Side-chain changes in a nanobody modelled against a Triticinae BTB domain protein

The target was a BTB domain-containing protein from Triticinae, possibly represented here by a single domain. The site was a largely helical surface, with some adjoining loop, that mixed hydrophobic and charged residues.

Target sequence: MQPAVFRALLHFIYTDSLPGGEDEDTEMAQLLLVAADRYAMERLKLVCQSILCKDLNVDTVATTLALADQHNCDELKDGCLEFIEISDTNAMDDVVATQGFKDLKVTCPSLIVDALEKRRKFRKA

The starting binder was a nanobody of 122 residues: QVQLQESGGGLVQPGGSLTLSCAASGYTGGIPTMGWFRQAPGKENEGVAAINYSGSTITYADSVKGRFTISRDNAKDTVYLRMNSLKPEDTAIYYCASGFGLRLRGEFVNYWGQGTQVTVSS

Predicted complex (target, then binder):
Amino acid sequence: MQPAVFRALLHFIYTDSLPGGEDEDTEMAQLLLVAADRYAMERLKLVCQSILCKDLNVDTVATTLALADQHNCDELKDGCLEFIEISDTNAMDDVVATQGFKDLKVTCPSLIVDALEKRRKFRKA
Amino acid sequence: QVQLQESGGGLVQPGGSLTLSCAASGYTGGIPTMGWFRQAPGKENEGVAAINYSGSTITYADSVKGRFTISRDNAKDTVYLRMNSLKPEDTAIYYCASGFGLRLRGEFVNYWGQGTQVTVSS
Repeated sequence: MQPAVFRALLHFIYTDSLPGGEDEDTEMAQLLLVAADRYAMERLKLVCQSILCKDLNVDTVATTLALADQHNCDELKDGCLEFIEISDTNAMDDVVATQGFKDLKVTCPSLIVDALEKRRKFRKA
Repeated sequence: QVQLQESGGGLVQPGGSLTLSCAASGYTGGIPTMGWFRQAPGKENEGVAAINYSGSTITYADSVKGRFTISRDNAKDTVYLRMNSLKPEDTAIYYCASGFGLRLRGEFVNYWGQGTQVTVSS
């Protein structure tokens, strides 16, 4: 565990809040989500999901979707899938070009199918 | 800068009806799940109804099922809450909300409106 992640965990235990509040960066929130799930810190897990959902963009959504699936974050997973469903063609091209999306094609192609099915069913490209 | 603007609140007698509207602006692309929450004086905020972008997923609080109907018009970027058979316990400030993956718990609300008062009184 990185020292910054450990300090943020301790801060949360003592204060019920993160050092950066709702302005934690995406990478830190992702690392904290993994730690919160590992140590069964359910309130921190929800706080991290809220931060990641607010910070969703074309560069982060595929990685966040993978984490949400891996760590049973159903609400965050639904948020990522909705982001993809409503993205325009240019935004979707950017998502597909990310390393996170390329990684998903290898590690969990069923998530890709789920995302594309939601997009096809309710979107007119 | 996303903005949510509610309208349609007011005073109504028990058994009456109202329709609330919420117009969203400032989103790039489609507007994610939208919903309605309410807060009665001295009570906690309560999720009332939510509807996703396509309208394929709709949820209601048990207390309003069968009486309230949520719908959306994506051409106008507007969500509606049709409230029928209103009761005094429906009296509250009603807030529009939006967010990716939004559910009635309110954990994933990205944006809130300013609220519109609904008063059900004989």

Residues were numbered sequentially along each chain, without an antibody numbering scheme. All structures and binding outcomes were computed, and none was checked by experiment. Each variant was made from, and compared with, the best design so far, called the incumbent.

At the start, the binder's CDR3 lay across the target from Gln49 to Ile86, while CDR1 and CDR2 met the region around the target's Glu82, Ile86 and Phe122.

The first variant, Ser56Ala, changed a CDR2 serine that had no lasting contact with the target. It was predicted to make binding tighter and became the incumbent. The alanine made no lasting contact either, although binder Arg105 gained contact with target Leu46 and binder Pro32 drew back from target Ile86. Any benefit was probably indirect.

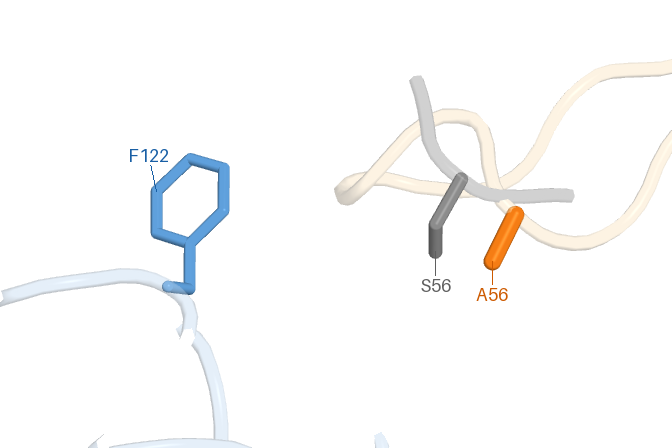
Ser56Ala near target Phe122, with the old side chain in gray, the new one in orange and target residues in blue. Dashes in these pictures mark polar contacts in a single prediction; the text counts only contacts that most of the models share.

Ile31Ala/Gly101Val altered a CDR1 residue that grazed target Ile86 and a CDR3 glycine lying lightly against target Cys53, Glu75, Gly79 and Glu82. Binding was expected to decrease sharply, and no reliable bound arrangement emerged. A branched valine may have strained the loop where glycine had allowed freedom, but the loss of the isoleucine could also have contributed.

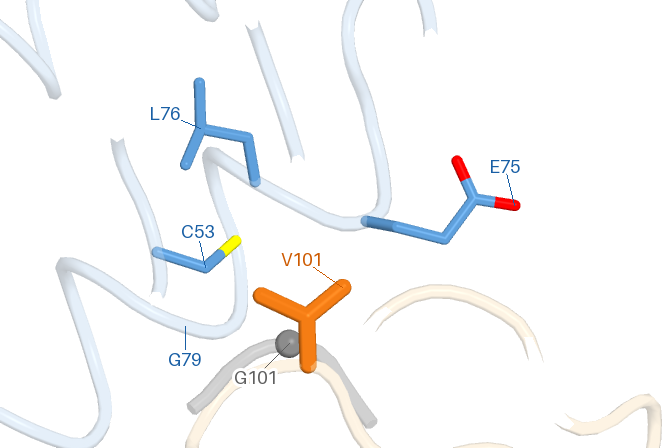
Gly101Val beside target Cys53, Glu75, Leu76 and Gly79.

Pro32Ile/Glu107Gly replaced a CDR1 proline at the fringe of target Glu82 and Ile86, and a CDR3 glutamate that formed a salt bridge with target Arg43 and rested on Leu46. The variant showed greatly reduced predicted binding and could not be placed with confidence. Both changes could have loosened their loops, and the second also removed a charge pair.

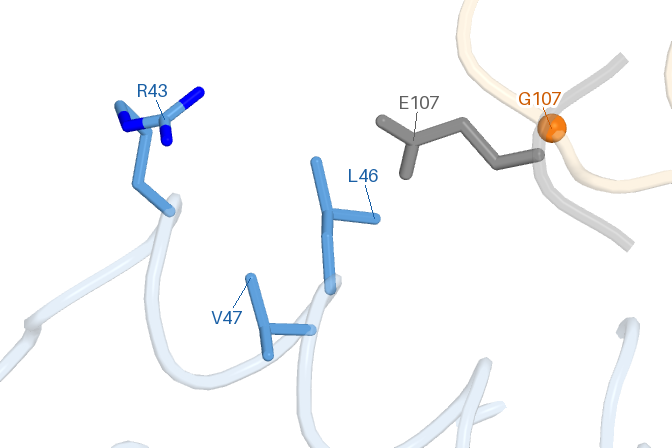
Glu107Gly beside target Arg43, Leu46 and Val47.

Phe100Leu/Gly101Glu changed the same glycine and its neighbour, whose ring lay against target Cys53, Leu56, Gly79, Glu82, Phe83 and Ile86. Against the incumbent, its modelled binding was inferior. Leu100 no longer reached target Gly79 or Ile86. Glu101 made a backbone hydrogen bond to target Glu82 but brought its negative charge close to that residue and Asp78, and binder Arg103 lost its salt bridge to Asp78. Poorer filling and charge repulsion were both plausible causes.

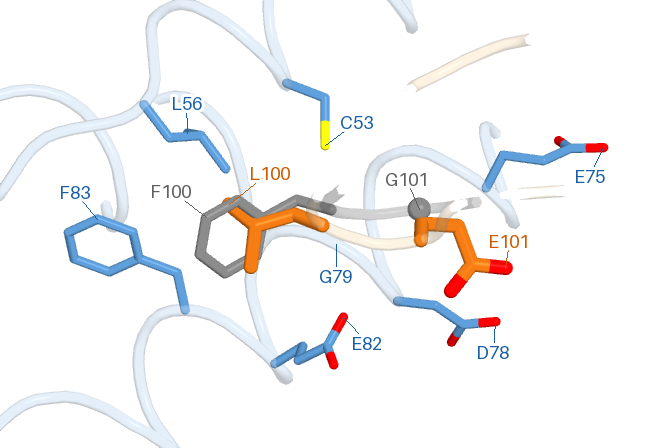
Phe100Leu/Gly101Glu among target Cys53, Leu56, Glu75, Asp78, Gly79, Glu82 and Phe83.

Gly30Phe/Phe100Ser/Val109Trp combined another replacement of that ring with changes to residues that only brushed target Ile86 and Lys54, respectively. These changes were predicted to make binding much weaker, and the model gave no dependable complex. Serine could hardly have covered the hydrophobic patch beneath the phenylalanine, though the two new bulky groups may also have interfered.

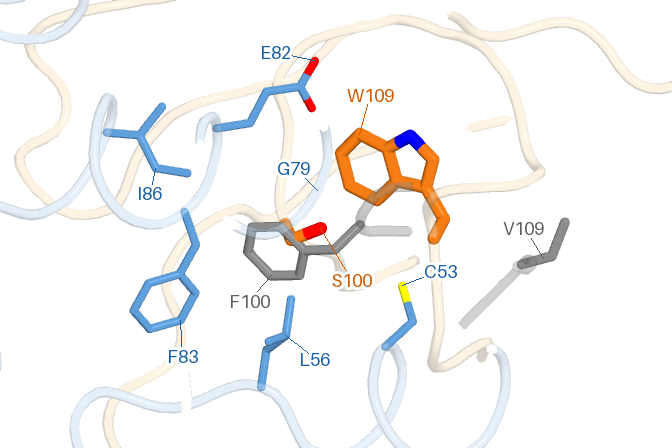
Phe100Ser/Val109Trp, shown with target Cys53, Leu56, Gly79, Glu82, Phe83 and Ile86.

Pro32Thr changed only the CDR1 proline, which had glancing contact with target Glu82 and Ile86. Binding was expected to fall steeply, with no well-defined placement of the binder. Such light contacts did not explain the result. Proline restricts the backbone, and it may have positioned the adjacent Thr33, which hydrogen-bonded to target Glu82 in the starting design. Its replacement might likewise have been enough to account for Pro32Ile/Glu107Gly.

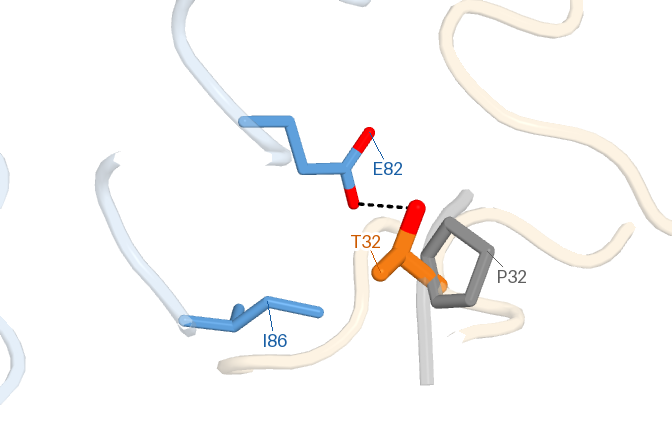
Pro32Thr beside target Glu82 and Ile86.

Phe108His exchanged the CDR3 ring that sat against target Leu46, Gln49, Ser50, Cys53 and Glu75. This variant showed much lower predicted binding, and its position on the target was uncertain. Histidine is also flat and aromatic but is smaller and more polar, which suggested that this surface needed a hydrophobic ring.

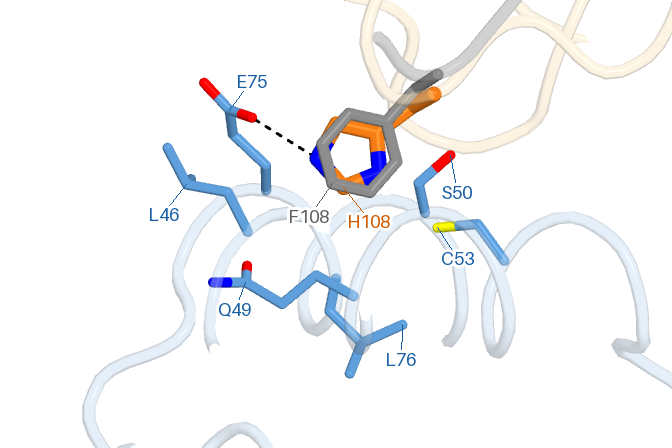
Phe108His among target Leu46, Gln49, Ser50, Cys53, Glu75 and Leu76.

Gly101Tyr/Val109Ile enlarged two lightly engaged CDR3 residues, the glycine near target Cys53, Glu75, Gly79 and Glu82 and the valine near Lys54. Its computed binding was far inferior to the incumbent's, and no credible complex was obtained. Added bulk may have disturbed the loop beside its two phenylalanines, but neither change could be singled out.

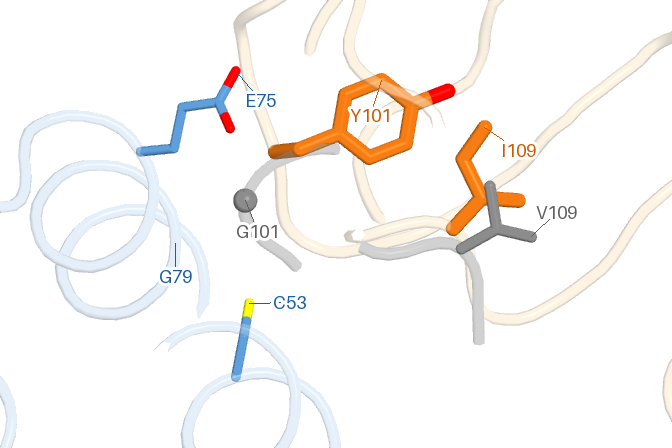
Gly101Tyr/Val109Ile, shown with target Cys53, Glu75 and Gly79.

Tyr53Trp changed a CDR2 residue that made a backbone hydrogen bond to target Glu82 and leaned on Glu82, Glu85, Ile86 and Phe122. The change was predicted to weaken binding. Tryptophan kept the hydrogen bond and most contacts but no longer pressed against Glu82. In CDR3, Phe100 lost target Cys53 and Phe108 lost target Leu46, although Glu107 gained a hydrogen bond to target Ser50. The larger ring may have shifted the whole binder.

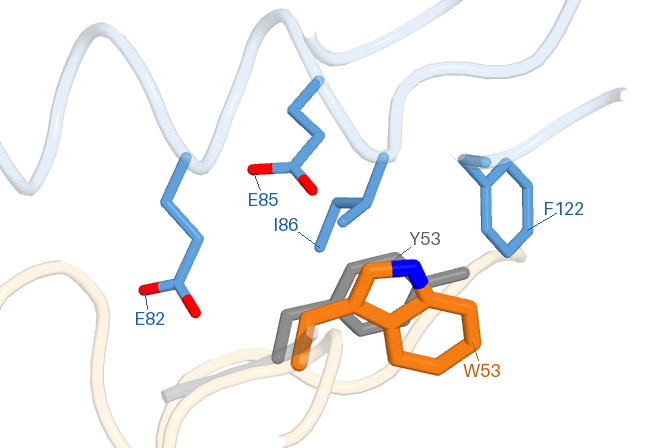
Tyr53Trp beside target Glu82, Glu85, Ile86 and Phe122.

Tyr53Arg put a positive charge in place of the same tyrosine, next to target Glu82 and Glu85. Binding was expected to decrease greatly. Arginine touched only target Ile86 and Phe122, formed no salt bridge and lost the backbone hydrogen bond, while CDR3 gave up contacts with target Leu46 and Cys53. Ring shape seemed to matter more here than opposite charge.

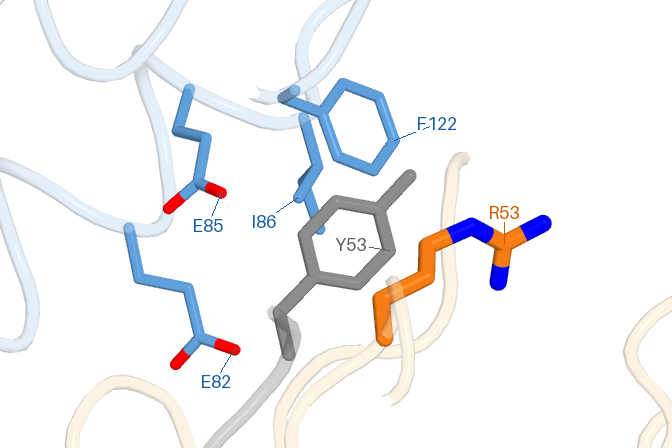
Tyr53Arg beside target Glu82, Glu85, Ile86 and Phe122.

Arg105Lys replaced a CDR3 arginine that lay on target Leu46 and formed a salt bridge with Glu75. The variant showed reduced binding in the prediction. Lysine held no persistent contact, and binder Phe100 lost target Cys53. Positive charge alone was apparently insufficient, perhaps because lysine lacked the reach and flat end of arginine.

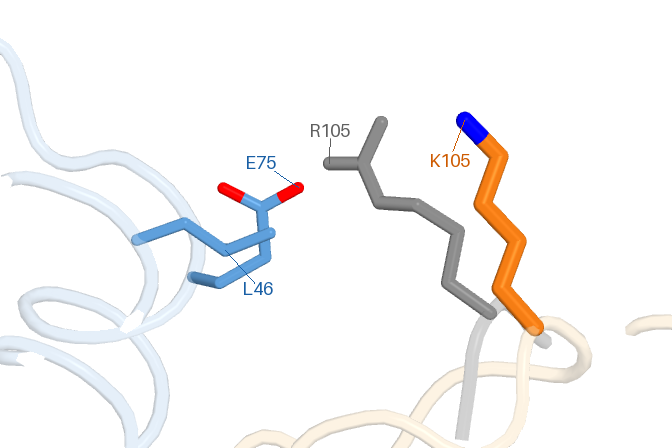
Arg105Lys near target Leu46 and Glu75.

Gly30Leu/Gly99Leu/Phe108Trp enlarged two glycines that skimmed target Ile86 and Glu82, respectively, together with the ring seated between target Leu46 and Glu75. Predicted binding was far poorer than the incumbent's, and the binder found no convincing position. Overcrowding was a reasonable explanation, but it could not be assigned to any one change.

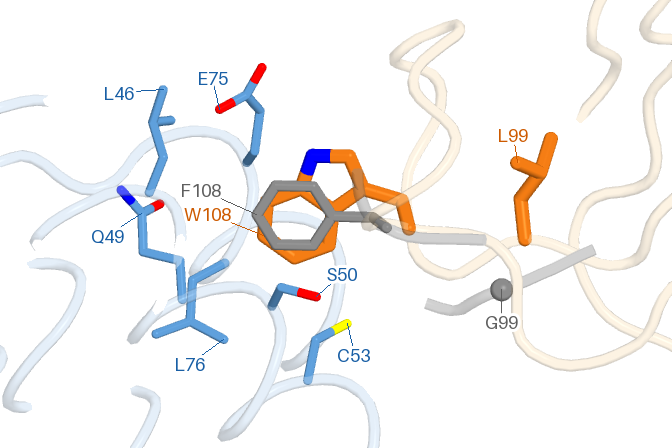
Phe108Trp/Gly99Leu, shown with target Leu46, Gln49, Ser50, Cys53, Glu75 and Leu76.

Arg105Phe/Asn110His changed the arginine that touched target Leu46 and Glu75, along with an asparagine just within reach of target Lys54. The pair was predicted to tighten binding and was carried forward in the new incumbent. Phe105 kept the Leu46 contact without the salt bridge, His110 settled against Lys54, and binder Glu107 left Leu46. The salt bridge was thus dispensable in this combination. Hydrophobic cover of Leu46, which lysine had not supplied, may have helped, as may the histidine.

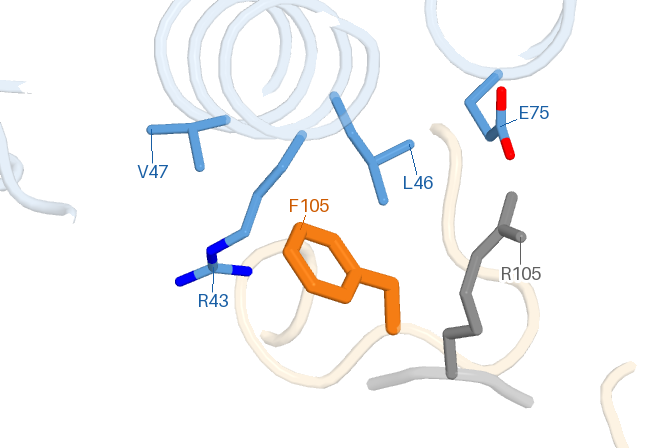
Arg105Phe near target Arg43, Leu46, Val47 and Glu75.

Val109Met lengthened the CDR3 residue that made only faint contact with target Lys54. Binding was expected to drop substantially. Methionine merely grazed target Ser50. Binder Gly101 gained a backbone hydrogen bond to target Glu82, but Tyr53 lost its hold on that residue and Phe108 lost target Leu46. These distant effects suggested that the valine supported the shape of the loop.

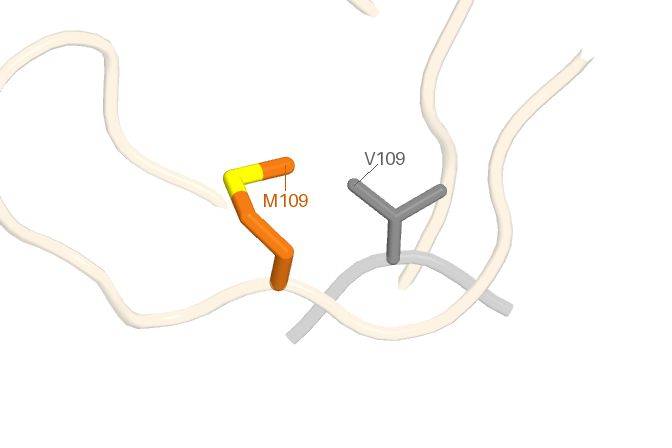
Val109Met, with no target residue close enough to be drawn.

Arg103Asn replaced the CDR3 arginine that lay along target Glu75 and formed a salt bridge with Asp78. The variant showed a large loss of predicted binding. The short, neutral asparagine made no stable contact, and binder Tyr53 eased away from target Glu82. New contacts from binder His110 to target Ser50 and Cys53, and from Glu107 to Leu46, did not compensate. This acidic patch appeared to favor a long, positive side chain.

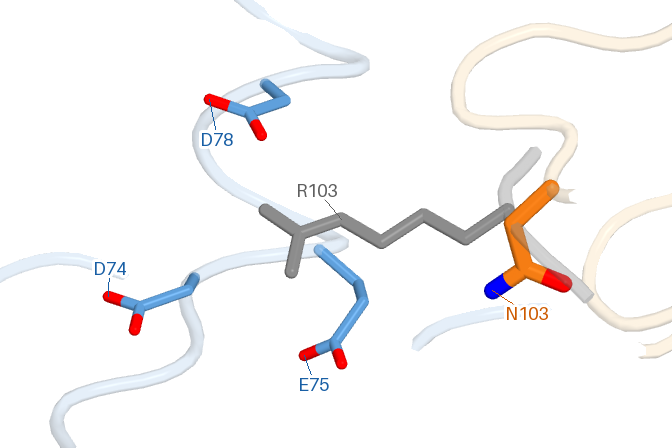
Arg103Asn near target Asp74, Glu75 and Asp78.

Tyr53Val/Gly101Tyr/Glu107Val changed the tyrosine beside target Glu82, the glycine near target Cys53, Glu75 and Gly79, and a glutamate then making a backbone hydrogen bond to target Lys54. Set against the incumbent, its modelled binding was much worse. Val53 kept the tyrosine's neighbours but not its hydrogen bond, and Val107 scarcely reached target Ser50. Tyr101 hydrogen-bonded to target Gln49 and lay against Cys53 and Glu75, while binder Phe108 lost Leu46 and Glu75. A large residue could therefore fit at position 101, but possibly at the expense of Phe108.

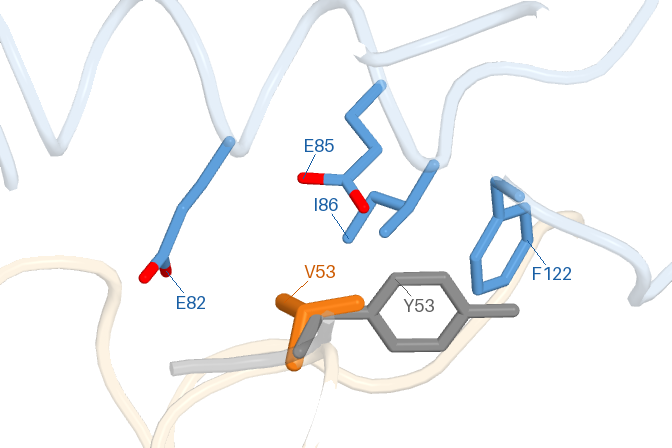
Tyr53Val beside target Glu82, Glu85, Ile86 and Phe122.

Gly30Ala/Ala56Thr/Phe100Tyr changed a glycine at the edge of target Ile86, an alanine without lasting contact, and the ring on target Leu56, Gly79, Glu82, Phe83 and Ile86. These changes were predicted to strengthen binding, and the variant became the incumbent. Ala30 now rested on Ile86, Thr56 stayed clear of the target, and Tyr100 kept the phenylalanine's contacts, although binder Tyr53 pressed less on target Glu82. The added methyl group at position 30 offered a plausible reason, but no change was tested alone.

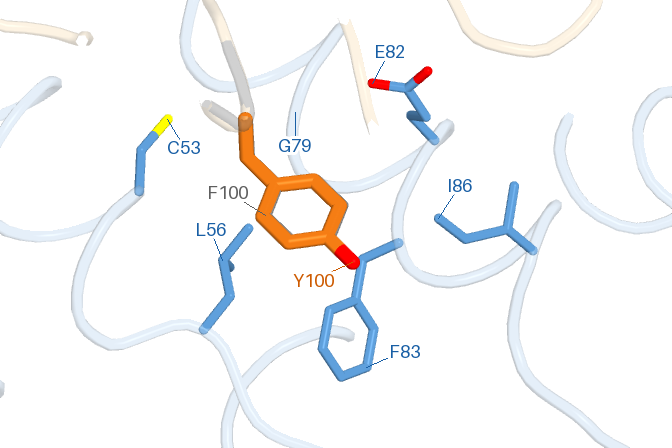
Phe100Tyr among target Cys53, Leu56, Gly79, Glu82, Phe83 and Ile86.

Asn52Thr/Thr56Val/Tyr100Trp changed a CDR2 asparagine that brushed target Glu82, the noncontacting threonine, and the tyrosine spanning target Leu56 to Ile86. Binding was expected to decrease markedly. The CDR2 contacts were unchanged, Trp100 gained target Cys53 but lost Gly79, and binder His110 gained contact with target Lys54. Like leucine, tryptophan may have been unable to lie close over Gly79, though so modest a difference did not fully explain the loss.

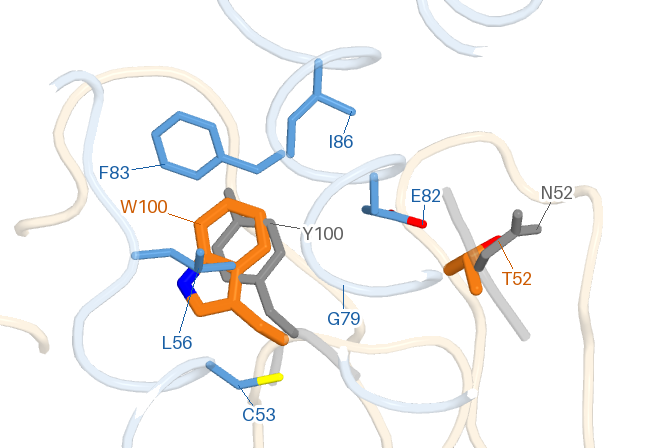
Tyr100Trp/Asn52Thr, shown with target Cys53, Leu56, Gly79, Glu82, Phe83 and Ile86.

The best design overall therefore carried Gly30Ala/Ser56Thr/Phe100Tyr/Arg105Phe/Asn110His. It had a confidently modelled interface and was predicted to bind far better than the starting nanobody.

Final sequence: QVQLQESGGGLVQPGGSLTLSCAASGYTGAIPTMGWFRQAPGKENEGVAAINYSGTTITYADSVKGRFTISRDNAKDTVYLRMNSLKPEDTAIYYCASGYGLRLFGEFVHYWGQGTQVTVSS

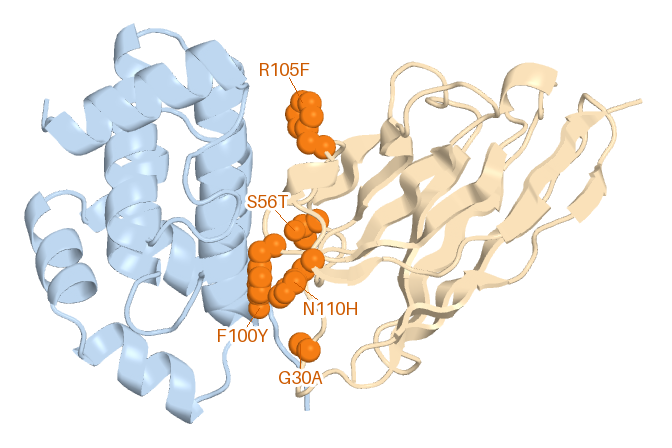
The final complex, with the target in pale blue, the binder in pale orange and side chains that differ from the start as orange spheres.

Taken together, the predictions favored an interface built on aromatic side chains of the right size. These were tyrosine or phenylalanine at binder position 100, over target Leu56, Gly79, Phe83 and Ile86; phenylalanine at 108, against target Leu46, Gln49, Ser50 and Cys53; and tyrosine at 53, beside target Ile86 and Phe122. Around them, the preferred design kept hydrogen bonds from binder Thr33 and Tyr53 to target Glu82, and salt bridges from binder Arg103 to target Asp78 and from binder Glu107 to target Arg43. Binder Pro32 and Val109 were best retained, probably for loop shape.

With less certainty, because they were changed in combination, the predictions also favored alanine at binder position 30 against target Ile86, phenylalanine at 105 against target Leu46, histidine at 110, and glycine at 101. They weighed against making the central rings much larger or smaller, removing the charge at 103, and placing an acidic side chain near target Asp78 and Glu82.